Antibody recognition of a Geodermatophilus zinc finger

A loop leucine, next to a cysteine, stood out in the site studied here on a zinc-finger protein from Geodermatophilus (the sequence may be just one domain). The binder was an antibody Fv. Nothing was measured in the laboratory, and all structures and binding effects were computational predictions.

Target sequence: MSAPTVAATVVAARSRAHGPTTALWHAVSLHRPTAEVDGACELTLCGSLARIDVDQPWPTPARDVCPACVVLTR

Starting binder: VH: QVQLKESGPGLVAPSQSLSITCTVSGFSLSRYVMHWVRQPPGKGLEWLGVILMYDRKHYNSALMSRLSINRDNSKSQVFLKLNSLQTDDTAIYYCARQGLGDTIYFDYWGQGTLVTVSA VL: DIQMTQSPASLSASVGETVTITCRASENIRNLLAWYQHKQGKSPQLLVYNADTLYEGVPSRFSGSGSGTQFSLKINSLQPEDFGSYYCQHSYSLPLTFGGGTKLEIK

A model of the two together, with the target as the first chain:
Amino acid sequence: MSAPTVAATVVAARSRAHGPTTALWHAVSLHRPTAEVDGACELTLCGSLARIDVDQPWPTPARDVCPACVVLTR
Amino acid sequence: QVQLKESGPGLVAPSQSLSITCTVSGFSLSRYVMHWVRQPPGKGLEWLGVILMYDRKHYNSALMSRLSINRDNSKSQVFLKLNSLQTDDTAIYYCARQGLGDTIYFDYWGQGTLVTVSA
Amino acid sequence: DIQMTQSPASLSASVGETVTITCRASENIRNLLAWYQHKQGKSPQLLVYNADTLYEGVPSRFSGSGSGTQFSLKINSLQPEDFGSYYCQHSYSLPLTFGGGTKLEIK
């Protein structure tokens, strides 16, 4: 058996409020340990840019969550 | 100007495989979630599947075992493959771009390509 | 899967009239609904998303309304270029599903 492939981790990231757009929690797929990327700005699964917060779980219980990321991570 | 264009084989025999290429321009494919939708003649639209950022994928369960979606961002292309074709796979096949508004809607579609599955 | 029931299946109307097309979801989809126009031989065109948000460039005679399970697309002052088919689509869950369509014919 070859070495196992590291499974991608889905983490939460916060987008920025901009004009009428509210900040939302998004999903990001990571292939590195979360401790190395906490606070980084990353491309979310839906294509937005958001800042990773390792303390926020995904799926998130928060109400202000990106609907596209919720649907696309089920 | 955003454009999507599907290119497919036209006529295919049953039991063979279908390959369709969606070529896009006017935007960076690496920034957008892409979907495939089909419409059988005289029928409604059917969602087939999606390829997300980081090449995560979801397929309509009705086709899941026969369907694959891939992309090549450097060529601005998205690919659909459907194996083990049946005559009821005859349809116009569309690629569609998901808008950036945090919900799922398709802001641009290709013109579609007709694929006929006939013995 | 969420079923989208669209009505009417077809309708005919004259230029200048106001028409309403409806779409019913089999379960609560909040406001996660889009409307498309599809003319034969053309790409589908987005009209409305999030139930009532008019897409950029779409004429203001188009409007969407509704939430939960009942949704409507209204076309005021119908124009000759409005003939074609109209589809609703939910985005509450996968698979995404479409209404059966409404064919609008201009008298």

Binder residues carry H: for the heavy chain or L: for the light chain, numbered sequentially along each; target residues have no prefix. At the start, CDR-H2 surrounded that leucine, L45, with H:L52, H:M53, H:Y54 and H:R56. CDR-H1 touched L43 and C46, while CDR-H3 and CDR-L3 lay against the helix from P67 onward and the terminal R74. Each mutant was made from, and compared with, the best design so far, called the baseline.

Where H:Y54H, H:D102N and H:T103G were made, predicted affinity dropped sharply. H:Y54 had rested on S29, L43 and L45, H:D102 on L24 and C66, and H:T103 on P67. The mutant had no reliable pose, so its contacts were unknown, but a smaller ring and a flexible glycine may have weakened both sides of the interface.

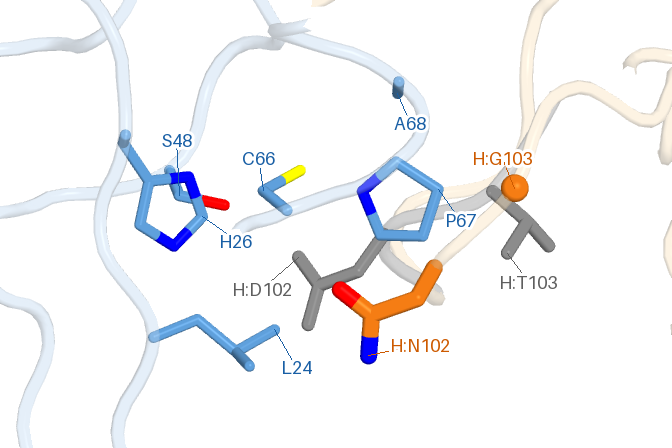
H:D102N and H:T103G near L24, C66, P67 and A68, with the mutant laid onto the baseline pose (old side chains gray, new ones orange, target residues blue). Only one of the repeated predictions is pictured each time, with dashes for its possible hydrogen bonds; the description keeps to bonds found in a majority of the models.

H:R56L and H:I104L left the modelled hold on the target far looser. H:R56 had touched L45, and H:I104 had fitted against A68, V71 and L72 in the helix. No binding mode could be trusted afterward. Leucine branches farther from the backbone than isoleucine and may have fitted less well, although either substitution could have been responsible.

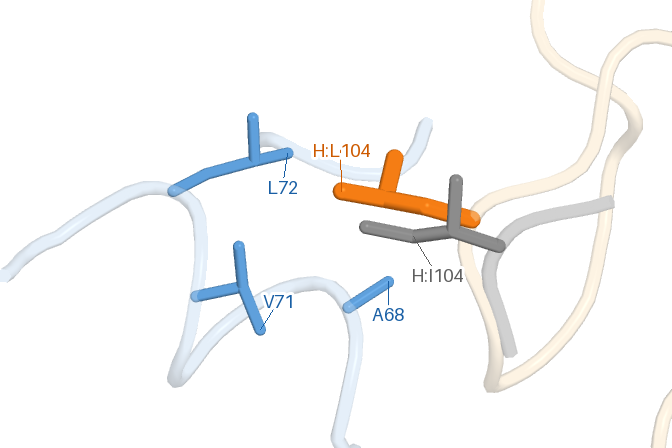
H:I104L beside A68, V71 and L72.

With H:R56F and H:H58R in place, predicted binding rose. The phenylalanine kept the L45 contact and added V10 and S29, a largely nonpolar patch likely to suit a ring. H:H58 had hydrogen-bonded to the L72 backbone, and the longer arginine reached the R74 backbone too. Both were carried into the new baseline.

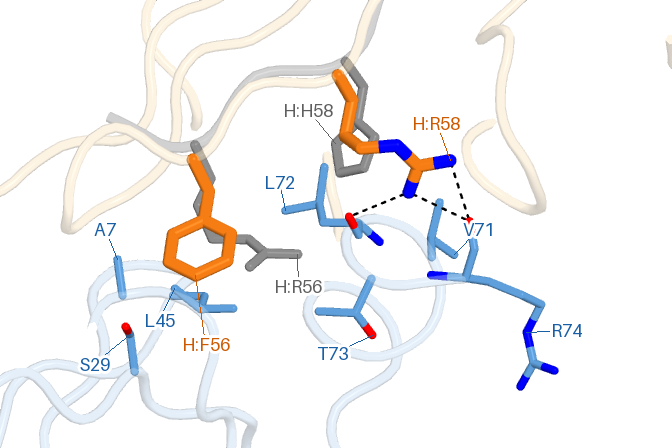
H:R56F and H:H58R with S29, L45, L72 and R74.

Where H:F56H and L:R30F were made, computed affinity was roughly preserved. Histidine still lay on S29 and L45, and its new hydrogen bond to S29 perhaps offset the loss of V10 and of the contact between H:Y54 and L45. L:R30 had only grazed P67, and phenylalanine there found no lasting partner. Neither substitution was kept.

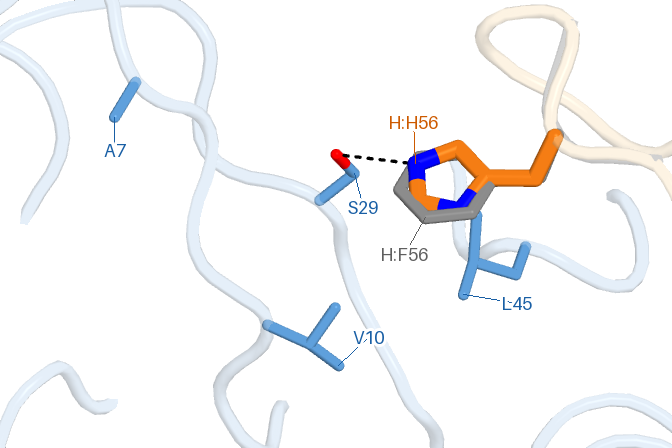
H:F56H near V10, S29 and L45.

H:L52Q, H:Y54W and H:R58E left the predicted hold much looser. The Fv adopted a different pose, in which position 52 exchanged L45 and L72 for L49, and tryptophan merely brushed C46. Glutamate formed a salt bridge with R16 and a hydrogen bond with H18. Being a poor donor, it could not replace arginine at backbone carbonyls, and the new polar contacts apparently did not make up for the abandoned ones.

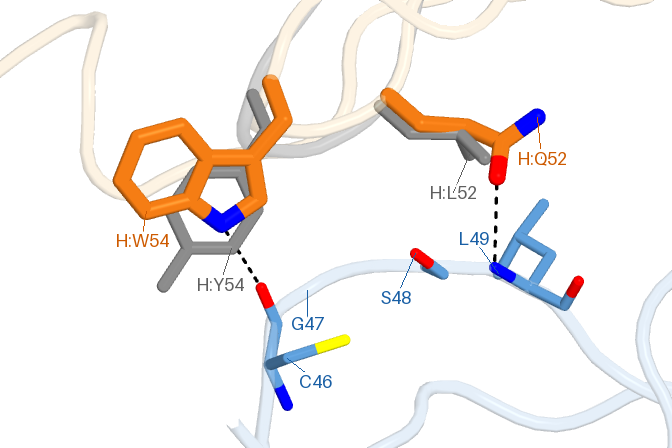
H:Y54W and H:L52Q near C46, G47 and L49, with the baseline binder laid onto the new pose.

With H:V33L, H:Y54M and L:L94A in place, modelled binding fell. Leucine added L72 to the C46 contact, but methionine, though still on S29 and H31, lost the tyrosine's packing on L45 and hydrogen bond to the L43 backbone. Alanine scarcely reached V71. H:R31 also left L43, and H:R58 switched a backbone bond from L72 to V71. The losses probably outweighed the gains.

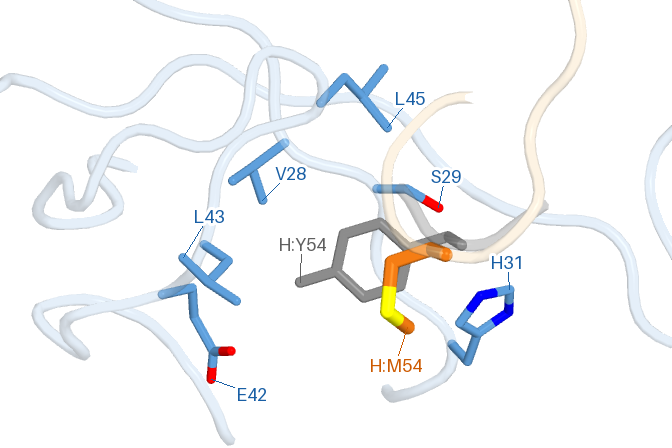
H:Y54M among S29, H31, L43 and L45.

Where H:L52M and H:Q98K were made, predicted affinity climbed. Methionine bridged L45 and L72 as leucine had. H:Q98 had been at the fringe of the contact, whereas lysine packed against C46 and hydrogen-bonded to its backbone, a plausible source of the gain. Nearby, H:M53 gained L43 but lost its backbone bond to L45, and H:Y54 traded L45 and the L43 backbone for a hydrogen bond to E42. This mutant became the baseline.

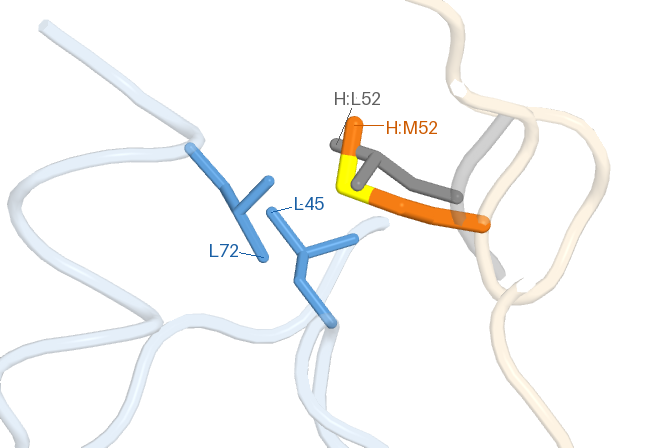
H:L52M with L45 and L72.

H:L100A and L:S93T left the computed hold about as it was. Shortening H:L100 removed only a glancing contact with G47 and S48. Threonine gained a hydrogen bond to R74, while H:R31 lost L43. These small changes may have cancelled, and the baseline stood.

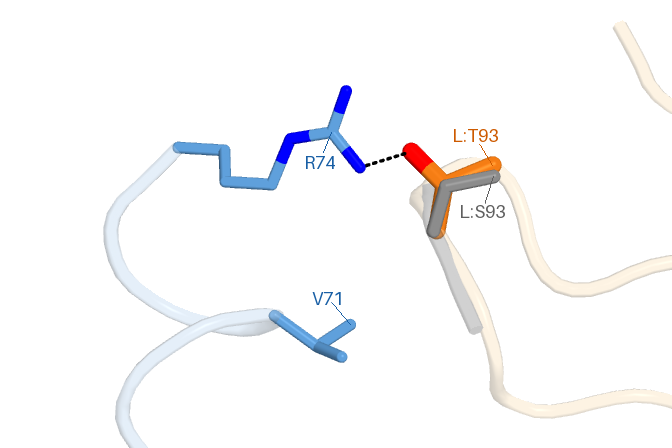
L:S93T beside V71 and R74.

With H:S30D and H:R58Q in place, predicted binding declined. Position 30 hardly touched L43 with either side chain. Glutamine kept the bond to the L72 backbone but not the one to R74, suggesting that arginine's reach mattered. H:Y54 also lost E42, and although it and H:M53 recovered their L45 contacts, the mutant was set aside.

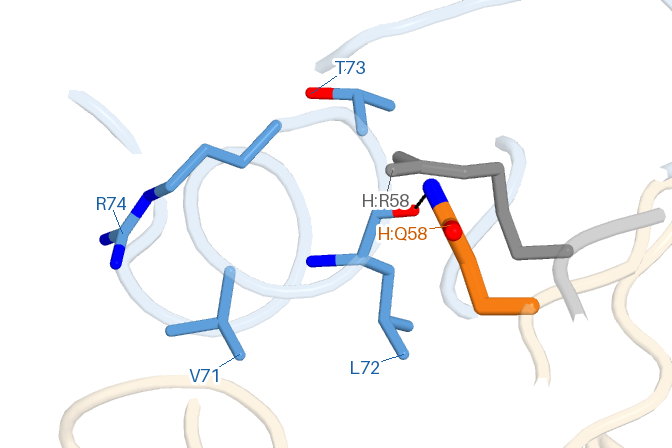
H:R58Q near L72 and R74.

Where H:S30A, H:M53P and L:S93R were made, modelled affinity increased. Proline packed on L43 and L45, where methionine had covered L43, T44 and G47, and H:Y54 now leaned on L43 as well. The rigid ring may have steadied CDR-H2 against the two leucines. H:A30 and L:R93 remained marginal, although their share could not be separated. All three entered the baseline.

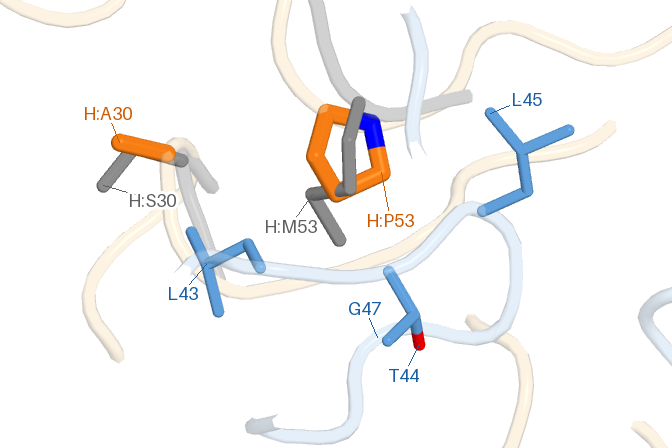
H:M53P and H:S30A with L43, T44, L45 and G47.

H:P53Q, H:Y54T and H:I104A left the predicted hold far weaker. No dependable pose emerged. The substitutions removed the proline on L43 and L45, the ring on H31 and L43 with its bond to E42, and most of the side chain facing the helix, probably sacrificing too much nonpolar surface.

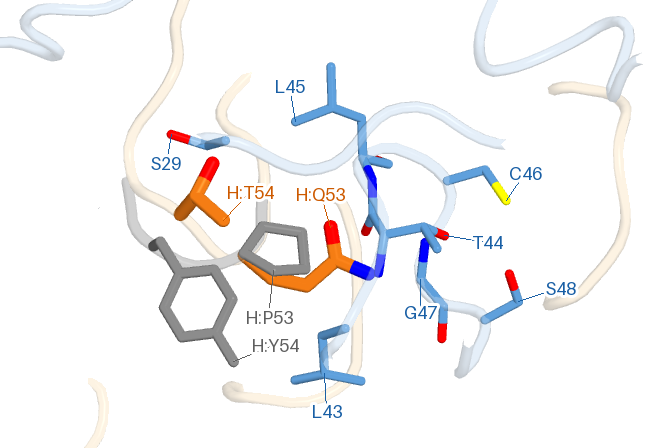
H:Y54T and H:P53Q near S29, L43 and L45, with the mutant laid onto the baseline pose.

With H:Y54W, H:I104L and L:L94P in place, computed binding fell steeply. The model could not place this mutant with confidence. Tryptophan lacked the hydroxyl available to E42, while leucine and proline reshaped the surface that had met V71. Staying hydrophobic was seemingly not enough, though no single culprit could be identified.

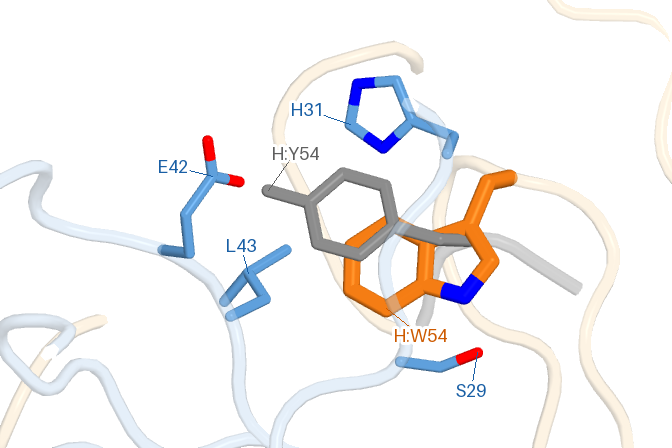
H:Y54W near S29, H31, E42 and L43.

Where H:R31T, L:S91T and L:R93P were made, predicted affinity dropped a long way. The pose was again uncertain. Threonine may have been too short to pack on L43 as arginine had. The light-chain positions had made only faint contacts, but proline could have distorted CDR-L3 next to the backbone bond from L:Y92 to R74.

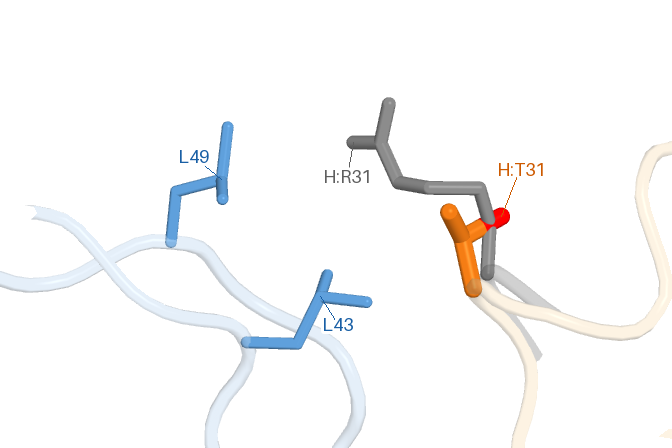
H:R31T near L43 and L49, with the mutant laid onto the baseline pose.

L:Y92F and L:R93W left the modelled hold much looser. Phenylalanine retained the backbone bond to R74, and tryptophan packed on R74, which arginine had only skimmed. The contacts did not explain this result.

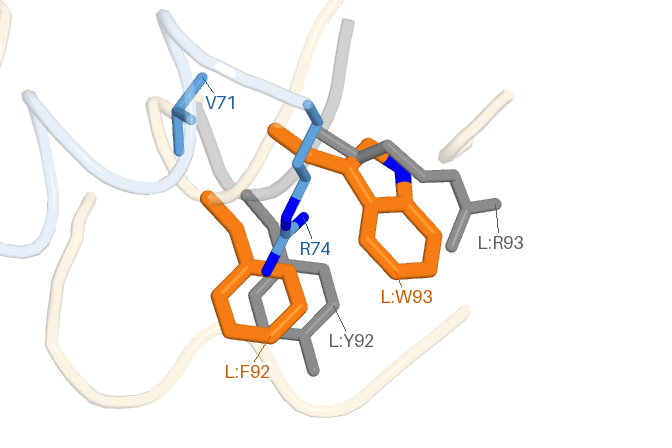
L:Y92F and L:R93W beside V71 and R74.

With H:K98Y, H:T103R and L:S91T in place, predicted binding fell markedly. The pose shifted, with tyrosine lying on L72 in place of the lysine's grip on C46, and arginine failing to hold P67. H:D102 lost L24, C66 and its backbone bond to A68, while position 91 stayed peripheral. The bulkier side chains may have pushed CDR-H3 out of position.

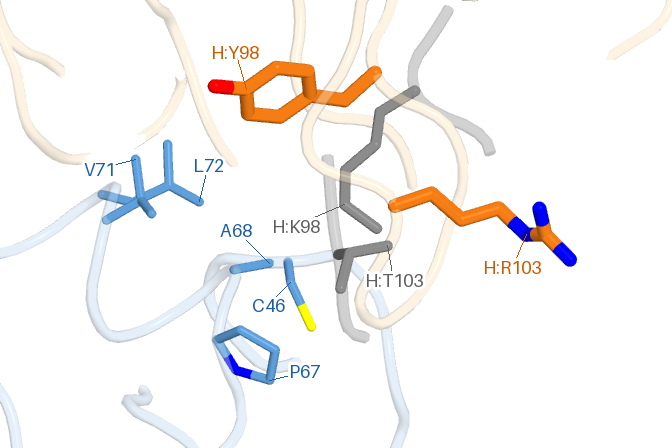
H:K98Y and H:T103R with C46, P67, A68 and L72.

Where H:T103G and L:L94F were made, computed affinity was greatly reduced. Glycine gave up P67, and phenylalanine met A68 and L72 instead of V71. In the displaced pose, H:V33 moved from C46 to G47, H:K98 picked up G47 and S48, and H:Y54 lost E42 and L43. Changes at the helix thus appeared to disturb the other side of the site.

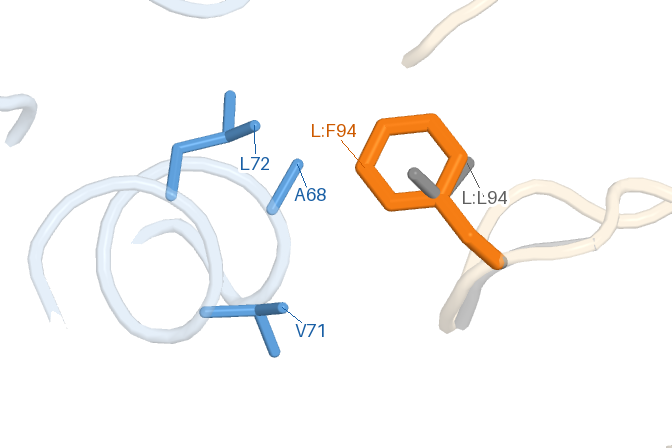
L:L94F near A68, V71 and L72, with the baseline binder laid onto the new pose.

H:R31A, H:R58G and L:L94M left the predicted hold far looser. No credible pose was found. The side chains that had reached L43 and the L72 and R74 backbone were gone, and the one on V71 was altered, plausibly loosening several edges at once.

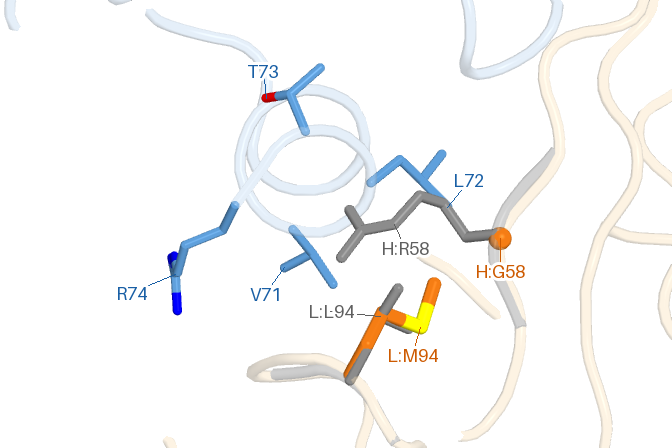
H:R58G and L:L94M near V71, L72 and R74, with the mutant laid onto the baseline pose.

The best design overall carried H:S30A, H:L52M, H:M53P, H:R56F, H:H58R, H:Q98K and L:S93R. It was predicted to bind far better than the starting Fv, with a confidently modelled interface.

Final binder: VH: QVQLKESGPGLVAPSQSLSITCTVSGFSLARYVMHWVRQPPGKGLEWLGVIMPYDFKRYNSALMSRLSINRDNSKSQVFLKLNSLQTDDTAIYYCARKGLGDTIYFDYWGQGTLVTVSA VL: DIQMTQSPASLSASVGETVTITCRASENIRNLLAWYQHKQGKSPQLLVYNADTLYEGVPSRFSGSGSGTQFSLKINSLQPEDFGSYYCQHSYRLPLTFGGGTKLEIK

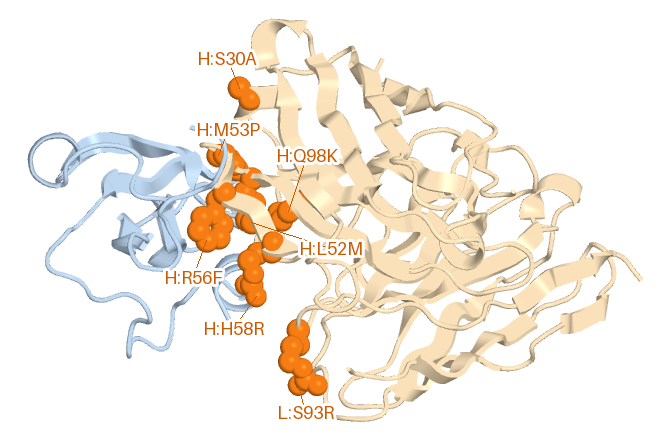
The final complex, with the target pale blue, the binder pale orange and side chains differing from the start as orange spheres.

The predictions favored nonpolar cover around L43 and L45, supplied by methionine at H:52, proline at H:53, tyrosine at H:54 and a ring at H:56, with H:R31 alongside. Phenylalanine at H:56 reached V6 and V10 in the final model, and histidine seemed tolerable. Long, positively charged hydrogen-bond donors suited the target's exposed backbone: lysine at H:98 for C46, beside H:V33, and arginine at H:58 for L72 and R74. Along the helix, the models favored keeping H:D102, H:T103, H:I104, L:Y92 and L:L94.

Every mutant that replaced H:Y54, H:R58, H:T103, H:I104 or L:L94 was predicted to bind less well, even when the exchange looked conservative. Because substitutions always came in groups, these were warnings and not individual verdicts. The predictions argued against stripping those side chains, crowding the helix with bulkier ones, or trading the fit around L45 for polar contacts elsewhere.